Side-chain requirements of a minibinder for a Bacillaceae BRO-N domain-containing protein

A phenylalanine on one of the target's helices marks the site, with methionine and tyrosine nearby and charged residues around the edge. The target is a BRO-N domain-containing protein from Bacillaceae, and the binder is a 93-residue minibinder. All structures and binding outcomes here are computed by a predictive model, not measured.

Target sequence: MYGEIAELTVLFYGGTAIRSAVTSRGELYLLASDFGKDILGLSNPGHLLSNLEPGFKKKVKLSFEEHLNPQNYVLVNRYGVMSMLFRAKQPRVSRKDFLDWFLQTEKESTLHKRVPSSSFY

Starting binder: QKKMSEDDFEFLLELVKLLAAGGDRAQDALADLISEVDDPKQRRKLAKALAELLKDPDRRKRFVERIKKAKNDDGKEKLIVLIKRAAAREAAQ

In silico complex, binder last:
């Protein structure tokens, strides 16, 4: 796995919220339950998740809101997203459009980490 | 032999293009995804695409070994043969 989790955020694909994380190296992870249920239309994404290679997912203990106790989550990276998009039978989105959005969003996260906001000429 | 839908196969080919040049995790994803192709015509198209994307003989050899480590089945063995054939035709040009 590259990088430690450095930032928690909520991304929107259209009107659909997806809890997410970015590592210190700029890798984008999606909360597997939000992605699997709300984008892919799976009632129980656990079967697809259990079959993913370890390098495609990350098990973490996090709190997405400061006042809540940390809970165990599964996050998926680009390879997990690709695998799950391919295997979902009736995704609620265009697989190509979602993948293009994911990769562009990840690229923008990497560029954000490279450029300090206070140092422009 | 079960044929993947044209839409599913075209999406698979897009994933193959994205993953072919990648490192170990990308190669793991590639090997896993291509194991789903059972149709002989789709296998030949996939093998041709892989031979074109993996022109470096060392990268191709490592990828073939990675496929061999995945699930053991006849489809995997047939794909390996087709990749080697397509690569040989490419080298003869």
């Amino acid at each position: 796995m590259y990088g430690e989790i450095a930032e928690l955020t909520v991304l929107f694909y259209g009107g659909t919220a997806i809890r997410s994380a970015v590592t210190s190296r700029g890798e984008l992870y999606l909360l597997a339950s939000d992605f699997g249920k709300d984008i892919l239309g799976l009632s129980n994404p656990g079967h697809l998740l259990s079959n993913l290679e370890p390098g495609f997912k990350k098990k973490v203990k996090l709190s997405f809101e400061e006042h809540l106790n940390p809970q165990n989550y599964v996050l998926v990276n680009r390879y997990g997203v690709m695998s799950m998009l391919f295997r979902a039978k009736q995704p609620r989105v265009s697989r190509k459009d979602f993948l293009d959005w994911f990769l562009q969003t990840e690229k923008e996260s990497t560029l954000h980490k490279r450029v300090p906001s206070s140092s422009f000429y | 032999q079960k044929k993947m839908s044209e839409d599913d196969f075209e999406f698979l080919l897009e994933l193959v293009k994205l993953l072919a040049a990648g490192g170990d995790r990308a190669q793991d994803a590639l090997a896993d995804l291509i194991s789903e192709v059972d149709d002989p015509k789709q296998r030949r198209k996939l093998a041709k695409a892989l031979a074109e994307l993996l022109k470096d003989p060392d990268r191709r050899k490592r990828f073939v070994e990675r496929i061999k480590k995945a699930k053991n089945d006849d489809g995997k063995e047939k794909l390996i043969v087709l990749i080697k054939r397509a690569a040989a035709r490419e080298a003869a040009q």

The binder's first two helices flank target Phe86. Each mutant is made from, and compared with, the best design so far, called the baseline.

(1) When it comes to Leu19Ala/Ala26Gly/Leu33Ile, predicted binding gets worse. Binder Leu19 in helix 1 lies against target Tyr79 and Met82, whereas alanine only grazes Met82. In helix 2, Gly26 nearly loses target Tyr79, while Ile33 still meets target Phe86. Thinner nonpolar packing is a likely cause, and glycine may also loosen the helix.

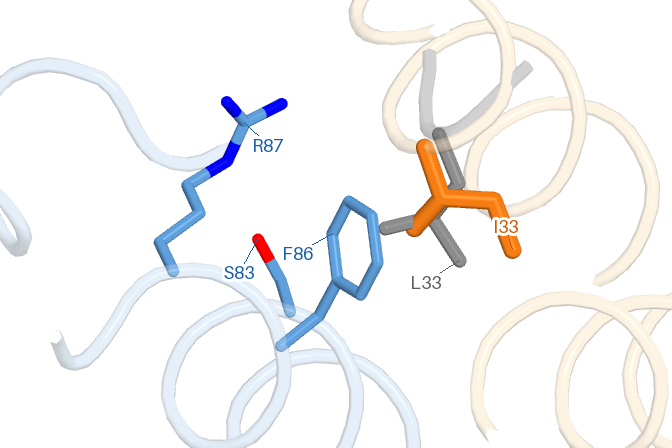
Leu33Ile with target Ser83, Phe86 and Arg87; the old side chain is gray, the new one orange and the target's residues blue. Each close-up shows one of several predicted models, with close polar atoms joined by dashes; the description keeps to bonds found in a majority of the models.

(2) Status of Ala26Leu/Ala29Val: predicted affinity falls far below the baseline. Both binder alanines normally sit against target Tyr79, and Ala29 also touches target Phe56. The mutant cannot be placed reliably on the target. Branched side chains may crowd these rings, though neither mutation is tested alone.

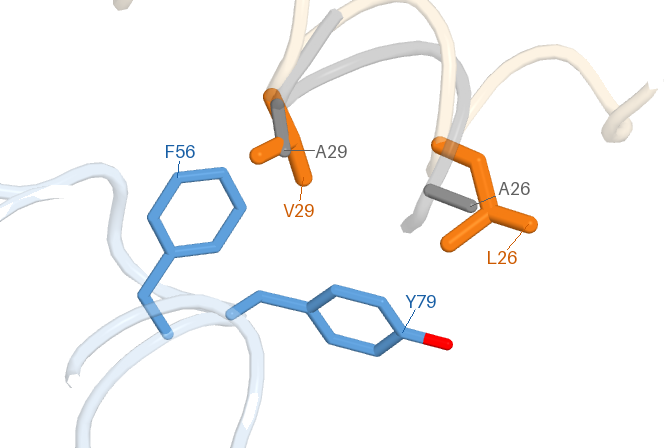
Ala29Val and Ala26Leu with target Phe56 and Tyr79.

(3) Under Ala26Lys/Glu36Met, modelled binding is much worse. Again no dependable complex emerges. Lysine puts a long, charged chain where binder Ala26 meets target Tyr79, and methionine cannot keep the salt bridge from binder Glu36 to target Arg87. Either could contribute.

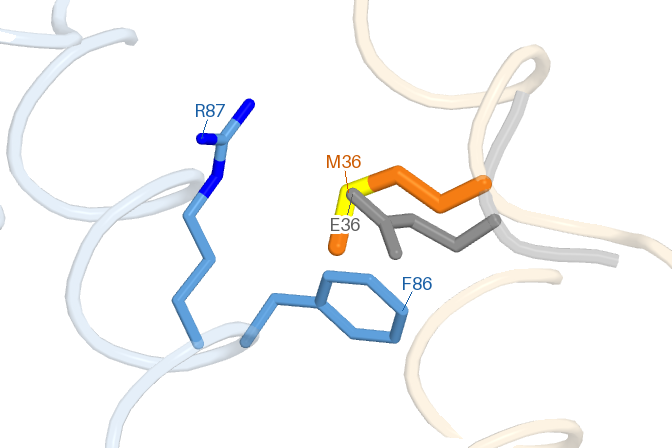
Glu36Met with target Phe86 and Arg87.

(4) The verdict on Asp32Gln/Glu36Met is essentially unchanged predicted binding. Both helix 2 salt bridges to target Arg87 disappear, but binder Gln32 touches and hydrogen-bonds to target Glu53, and Met36 stays against target Phe86. The new contacts may offset the loss. Tolerance of Met36 here points toward Lys26 as the greater problem in mutant 3.

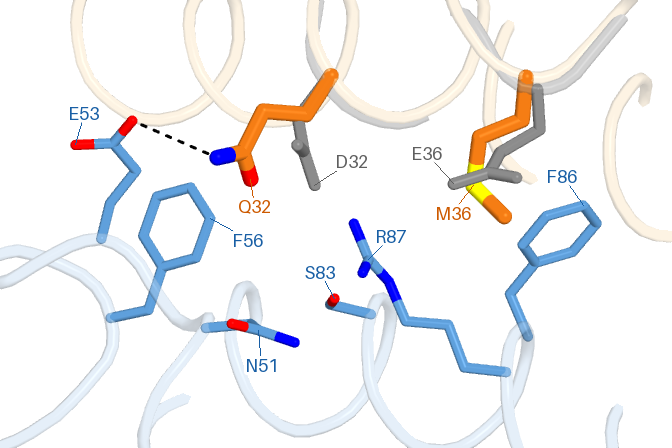
Asp32Gln and Glu36Met with target Asn51, Glu53, Phe56, Ser83, Phe86 and Arg87.

(5) With Asp38Lys/Ala70Arg, predicted binding gets better. Neither binder loop position previously holds a steady contact, and Lys38 still has none. Arg70, however, forms a salt bridge with target Glu53. A long cationic chain reaching this acidic loop residue is the likeliest explanation, although the shift in overall charge may also help. Both mutations enter the baseline.

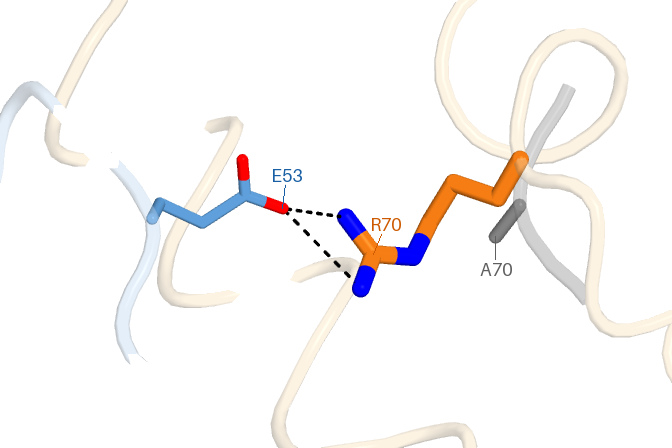
Ala70Arg with target Glu53.

(6) Status of Asp7Glu/Asp8Met/Leu19Tyr: computed affinity is greatly diminished. In binder helix 1, Glu7 loses a faint contact with target Arg95, and Met8 trades the salt bridge to that arginine for packing against it and Phe86. Tyr19 adds target Arg78 to its neighbours Tyr79 and Met82, but binder Leu15 and Leu18 lose target Phe86 and Met82, respectively. The lost charge pair and a bulky ring unsettling the helix are both plausible causes.

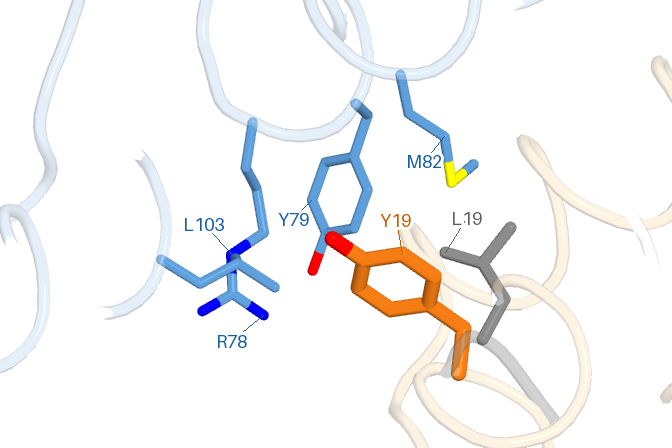
Leu19Tyr with target Arg78, Tyr79, Met82 and Leu103.

(7) Under Asp7Glu/Arg25Phe/Ala26Ile, predicted binding is far worse. Binder Arg25 in helix 2 normally pairs with target Glu27 and lies along Gly55 and Tyr79; phenylalanine holds no stable contact. Ile26 still touches target Tyr79, and position 7 still only brushes target Arg95. Losing the arginine probably matters, as may extra bulk at position 26.

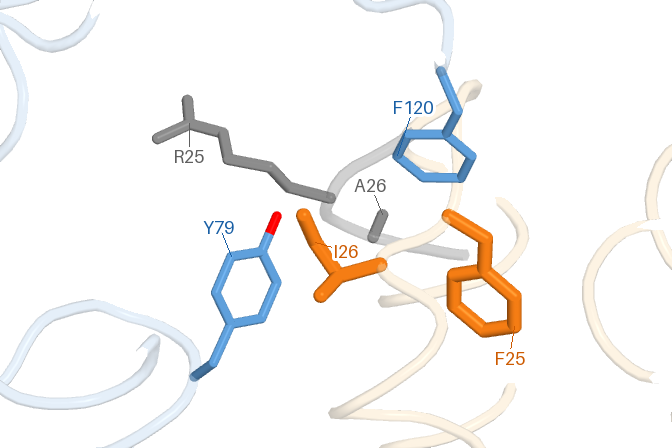
Arg25Phe and Ala26Ile with target Tyr79 and Phe120, the old binder laid onto the new pose.

(8) The verdict on Leu18Ile/Glu36Asp is about the same predicted binding. Binder Ile18 keeps target Met82 but gives up leucine's contact with target Leu103. Asp36, though shorter than glutamate, preserves both the packing on target Phe86 and the salt bridge to Arg87. These conservative changes appear tolerated, but are not carried forward.

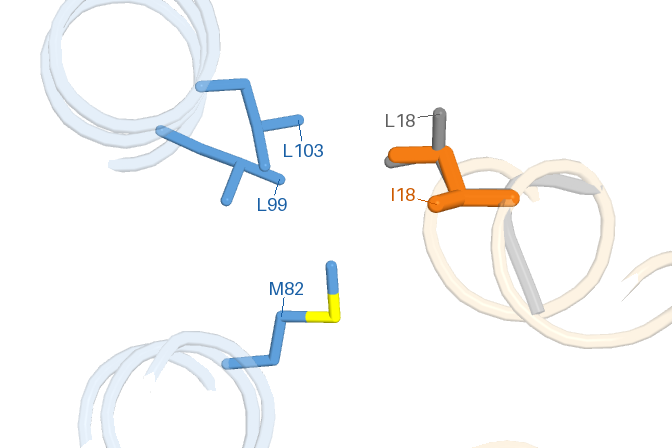
Leu18Ile with target Met82, Leu99 and Leu103.

(9) When it comes to Glu14Tyr/Glu36Asp/Arg43Met, modelled binding improves. Binder Glu14 in helix 1 has no steady partner, whereas tyrosine rests on target Lys96 and Leu99 and hydrogen-bonds to Asp100. Its ring and hydroxyl suit this mixed nonpolar and polar edge. Asp36 keeps its contacts, as in the neutral mutant 8, and position 43 in helix 3 remains outside the interface, so Tyr14 is the probable source of the gain. All three mutations join the baseline.

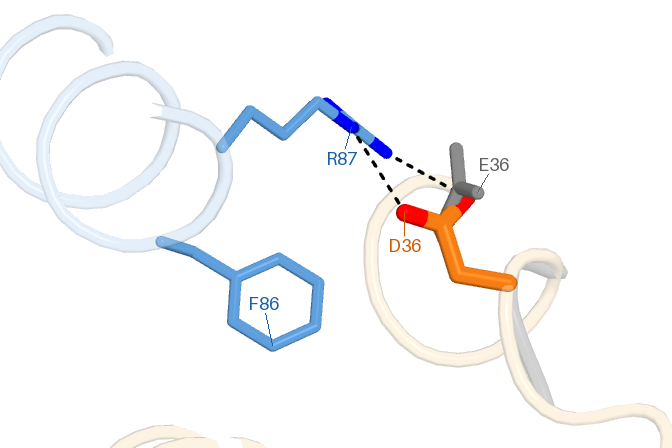
Glu36Asp with target Phe86 and Arg87.

(10) Status of Phe11Trp/Tyr14His/Leu15Tyr: predicted affinity drops steeply. No credible binding arrangement is found. In the baseline, binder Phe11 nestles among target Leu85, Phe86, Arg95, Lys96 and Leu99, and binder Leu15 meets target Met82 and Phe86. Larger rings may overfill this region, while His14 may fall short of tyrosine's partners.

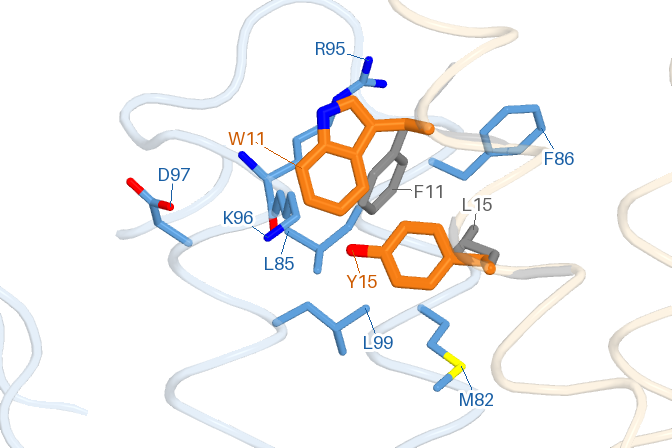
Phe11Trp and Leu15Tyr laid onto the earlier design's pose, with target Met82, Leu85, Phe86, Arg95, Lys96, Asp97 and Leu99.

(11) Under Phe11Ile/Arg25Val/Asp28Met, computed binding is much worse. Binder Ile11 retains only target Phe86 and Lys96, and nearby Tyr14 loses its packing on target Lys96 and Leu99. Val25 touches target Gly55, Phe56 and Tyr79 but cannot pair with Glu27. Met28, like the aspartate before it, contacts target Phe56. An underfilled site around position 11 and the missing salt bridge may share the blame.

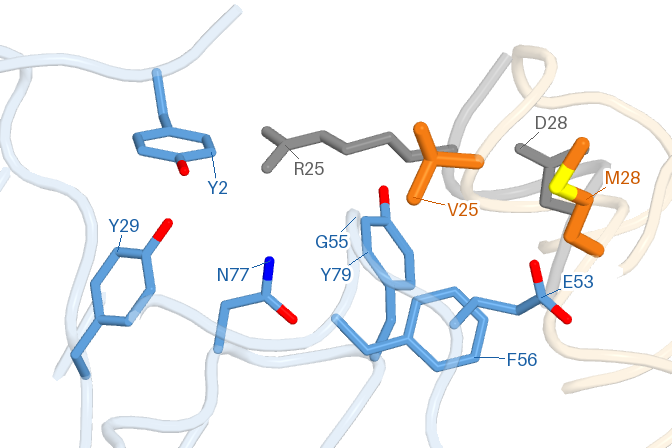
Arg25Val and Asp28Met with target Tyr2, Tyr29, Glu53, Gly55, Phe56, Asn77 and Tyr79.

(12) The verdict on Leu15Gln/Ala29Tyr/Arg70Ile is reduced predicted binding. Polar Gln15 only skims target Met82 and Phe86, where leucine packs, and Ile70 forfeits the salt bridge to target Glu53. Tyr29 extends beyond target Phe56 and Tyr79 to Met82 and Ser83, yet binder Leu18, Leu19 and Arg25 each lose an interaction, suggesting that the ring displaces its neighbours.

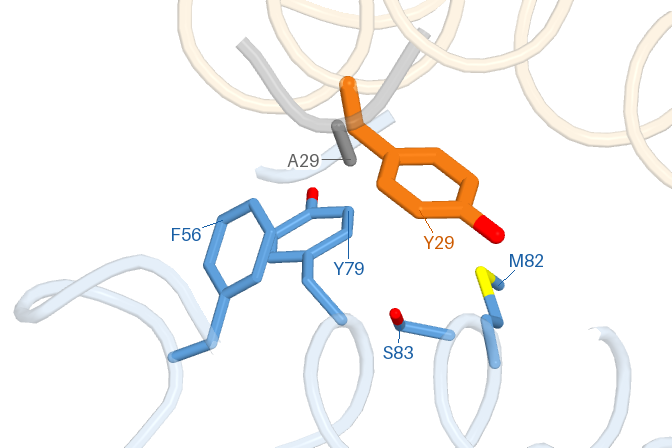
Ala29Tyr with target Phe56, Tyr79, Met82 and Ser83.

(13) With Asp8Leu/Leu33Lys, predicted binding gets worse. Binder Leu8 touches target Phe86 and Arg95 but, like methionine earlier, sacrifices the salt bridge. Lys33 keeps leucine's contacts with target Ser83 and Phe86 and adds a hydrogen bond to the serine. That bond may not repay placing a charge beside an aromatic ring, and binder Leu15 and Leu18 also lose packing.

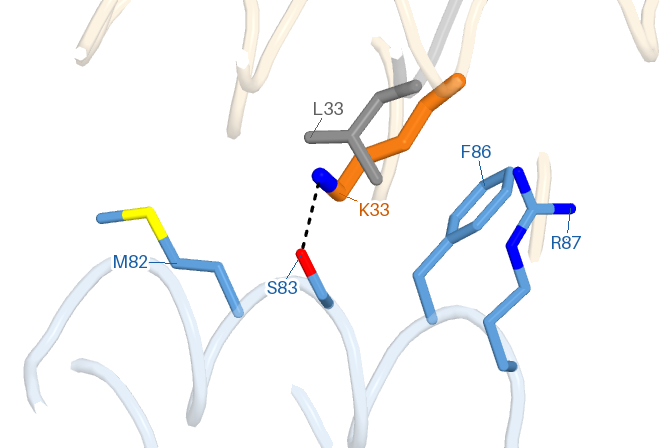
Leu33Lys with target Met82, Ser83, Phe86 and Arg87.

(14) Status of Arg25Phe/Leu33Met: modelled affinity is lower than the baseline's. Here binder Phe25 does lie against target Gly55 and Tyr79, but the salt bridge to Glu27 is gone. Met33 keeps target Phe86 and loses Ser83. Every replacement of Arg25 tried accompanies a decline, consistent with a need for its charge, although none is isolated.

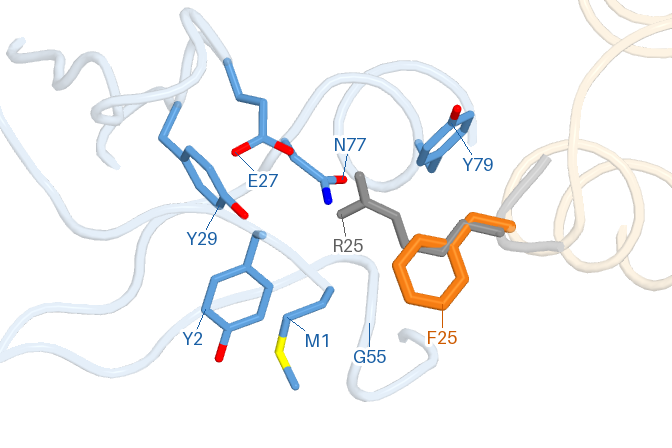
Arg25Phe with target Met1, Tyr2, Glu27, Tyr29, Gly55, Asn77 and Tyr79.

(15) Under Ala29Asn/Leu33Phe, predicted binding is worse. Binder Asn29 keeps alanine's contacts and adds hydrogen bonds to target Ser83 and the Tyr79 backbone. Phe33 adds target Met82, while binder Asp28 loses target Phe56. The contacts do not readily explain the decline; crowding or the cost of burying an amide could be responsible.

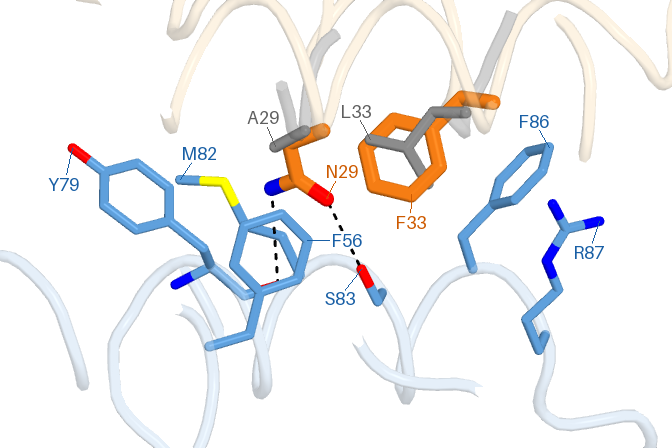
Ala29Asn and Leu33Phe with target Phe56, Tyr79, Met82, Ser83, Phe86 and Arg87.

(16) The verdict on Leu15Tyr/Leu33Asn is sharply reduced predicted binding. The complex is too uncertain to assign contacts. Both binder leucines normally press on target Phe86, one from each helix. A larger tyrosine and a polar asparagine may together spoil that fit, and Tyr15 also appears in the poorly defined mutant 10.

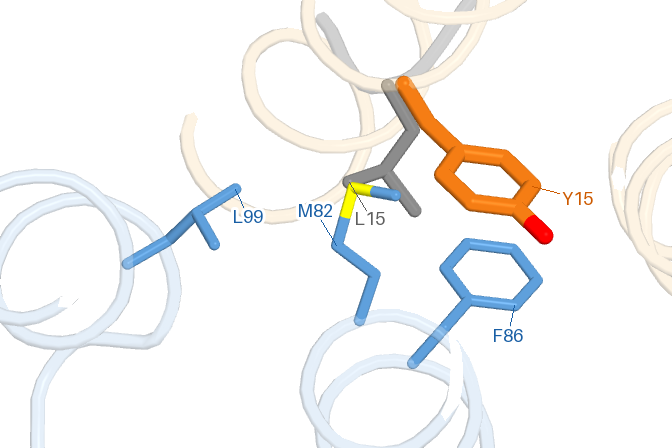
Leu15Tyr with target Met82, Phe86 and Leu99.

The best design overall is mutant 9, which carries Glu14Tyr/Glu36Asp/Asp38Lys/Arg43Met/Ala70Arg relative to the start. It is predicted to bind better than the starting binder, with a confidently modelled interface.

Final binder: QKKMSEDDFEFLLYLVKLLAAGGDRAQDALADLISDVKDPKQMRKLAKALAELLKDPDRRKRFVERIKKRKNDDGKEKLIVLIKRAAAREAAQ

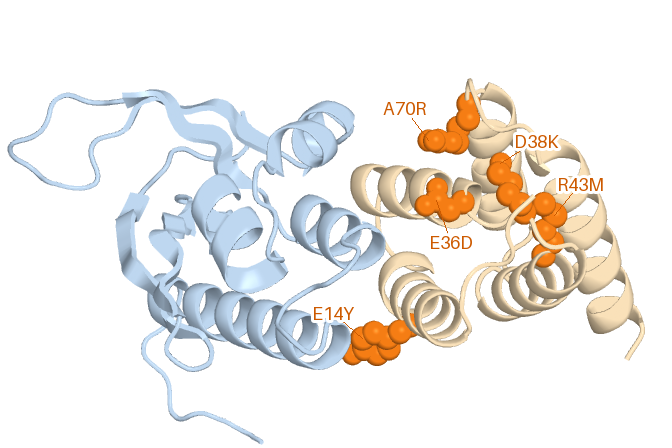
The whole final complex, with the target pale blue, the binder pale orange and side chains that differ from the start as orange spheres.

Because mutations are always combined, preferences at single positions remain inferences. The predictions favor a closely fitted nonpolar core over target Tyr79, Met82, Phe86 and Leu99: phenylalanine at binder position 11, leucine at 15, 19 and 33, and leucine or isoleucine at 18. Alanine is favored at binder positions 26 and 29, where helix 2 approaches the target's aromatic rings.

At the rim, the predictions favor binder Asp8 opposite target Arg95, binder Arg25 opposite target Glu27 and binder Arg70 opposite target Glu53, with tyrosine at binder position 14 reaching target Lys96, Leu99 and Asp100. Binder positions 32 and 36 are more forgiving, since their acids can be replaced together with little predicted change. The changes to avoid are added bulk at positions 26 and 29, larger rings or polar groups in the core, shrinking Phe11 or Leu19, and exchanging the salt bridges at 8, 25 or 70 for nonpolar side chains.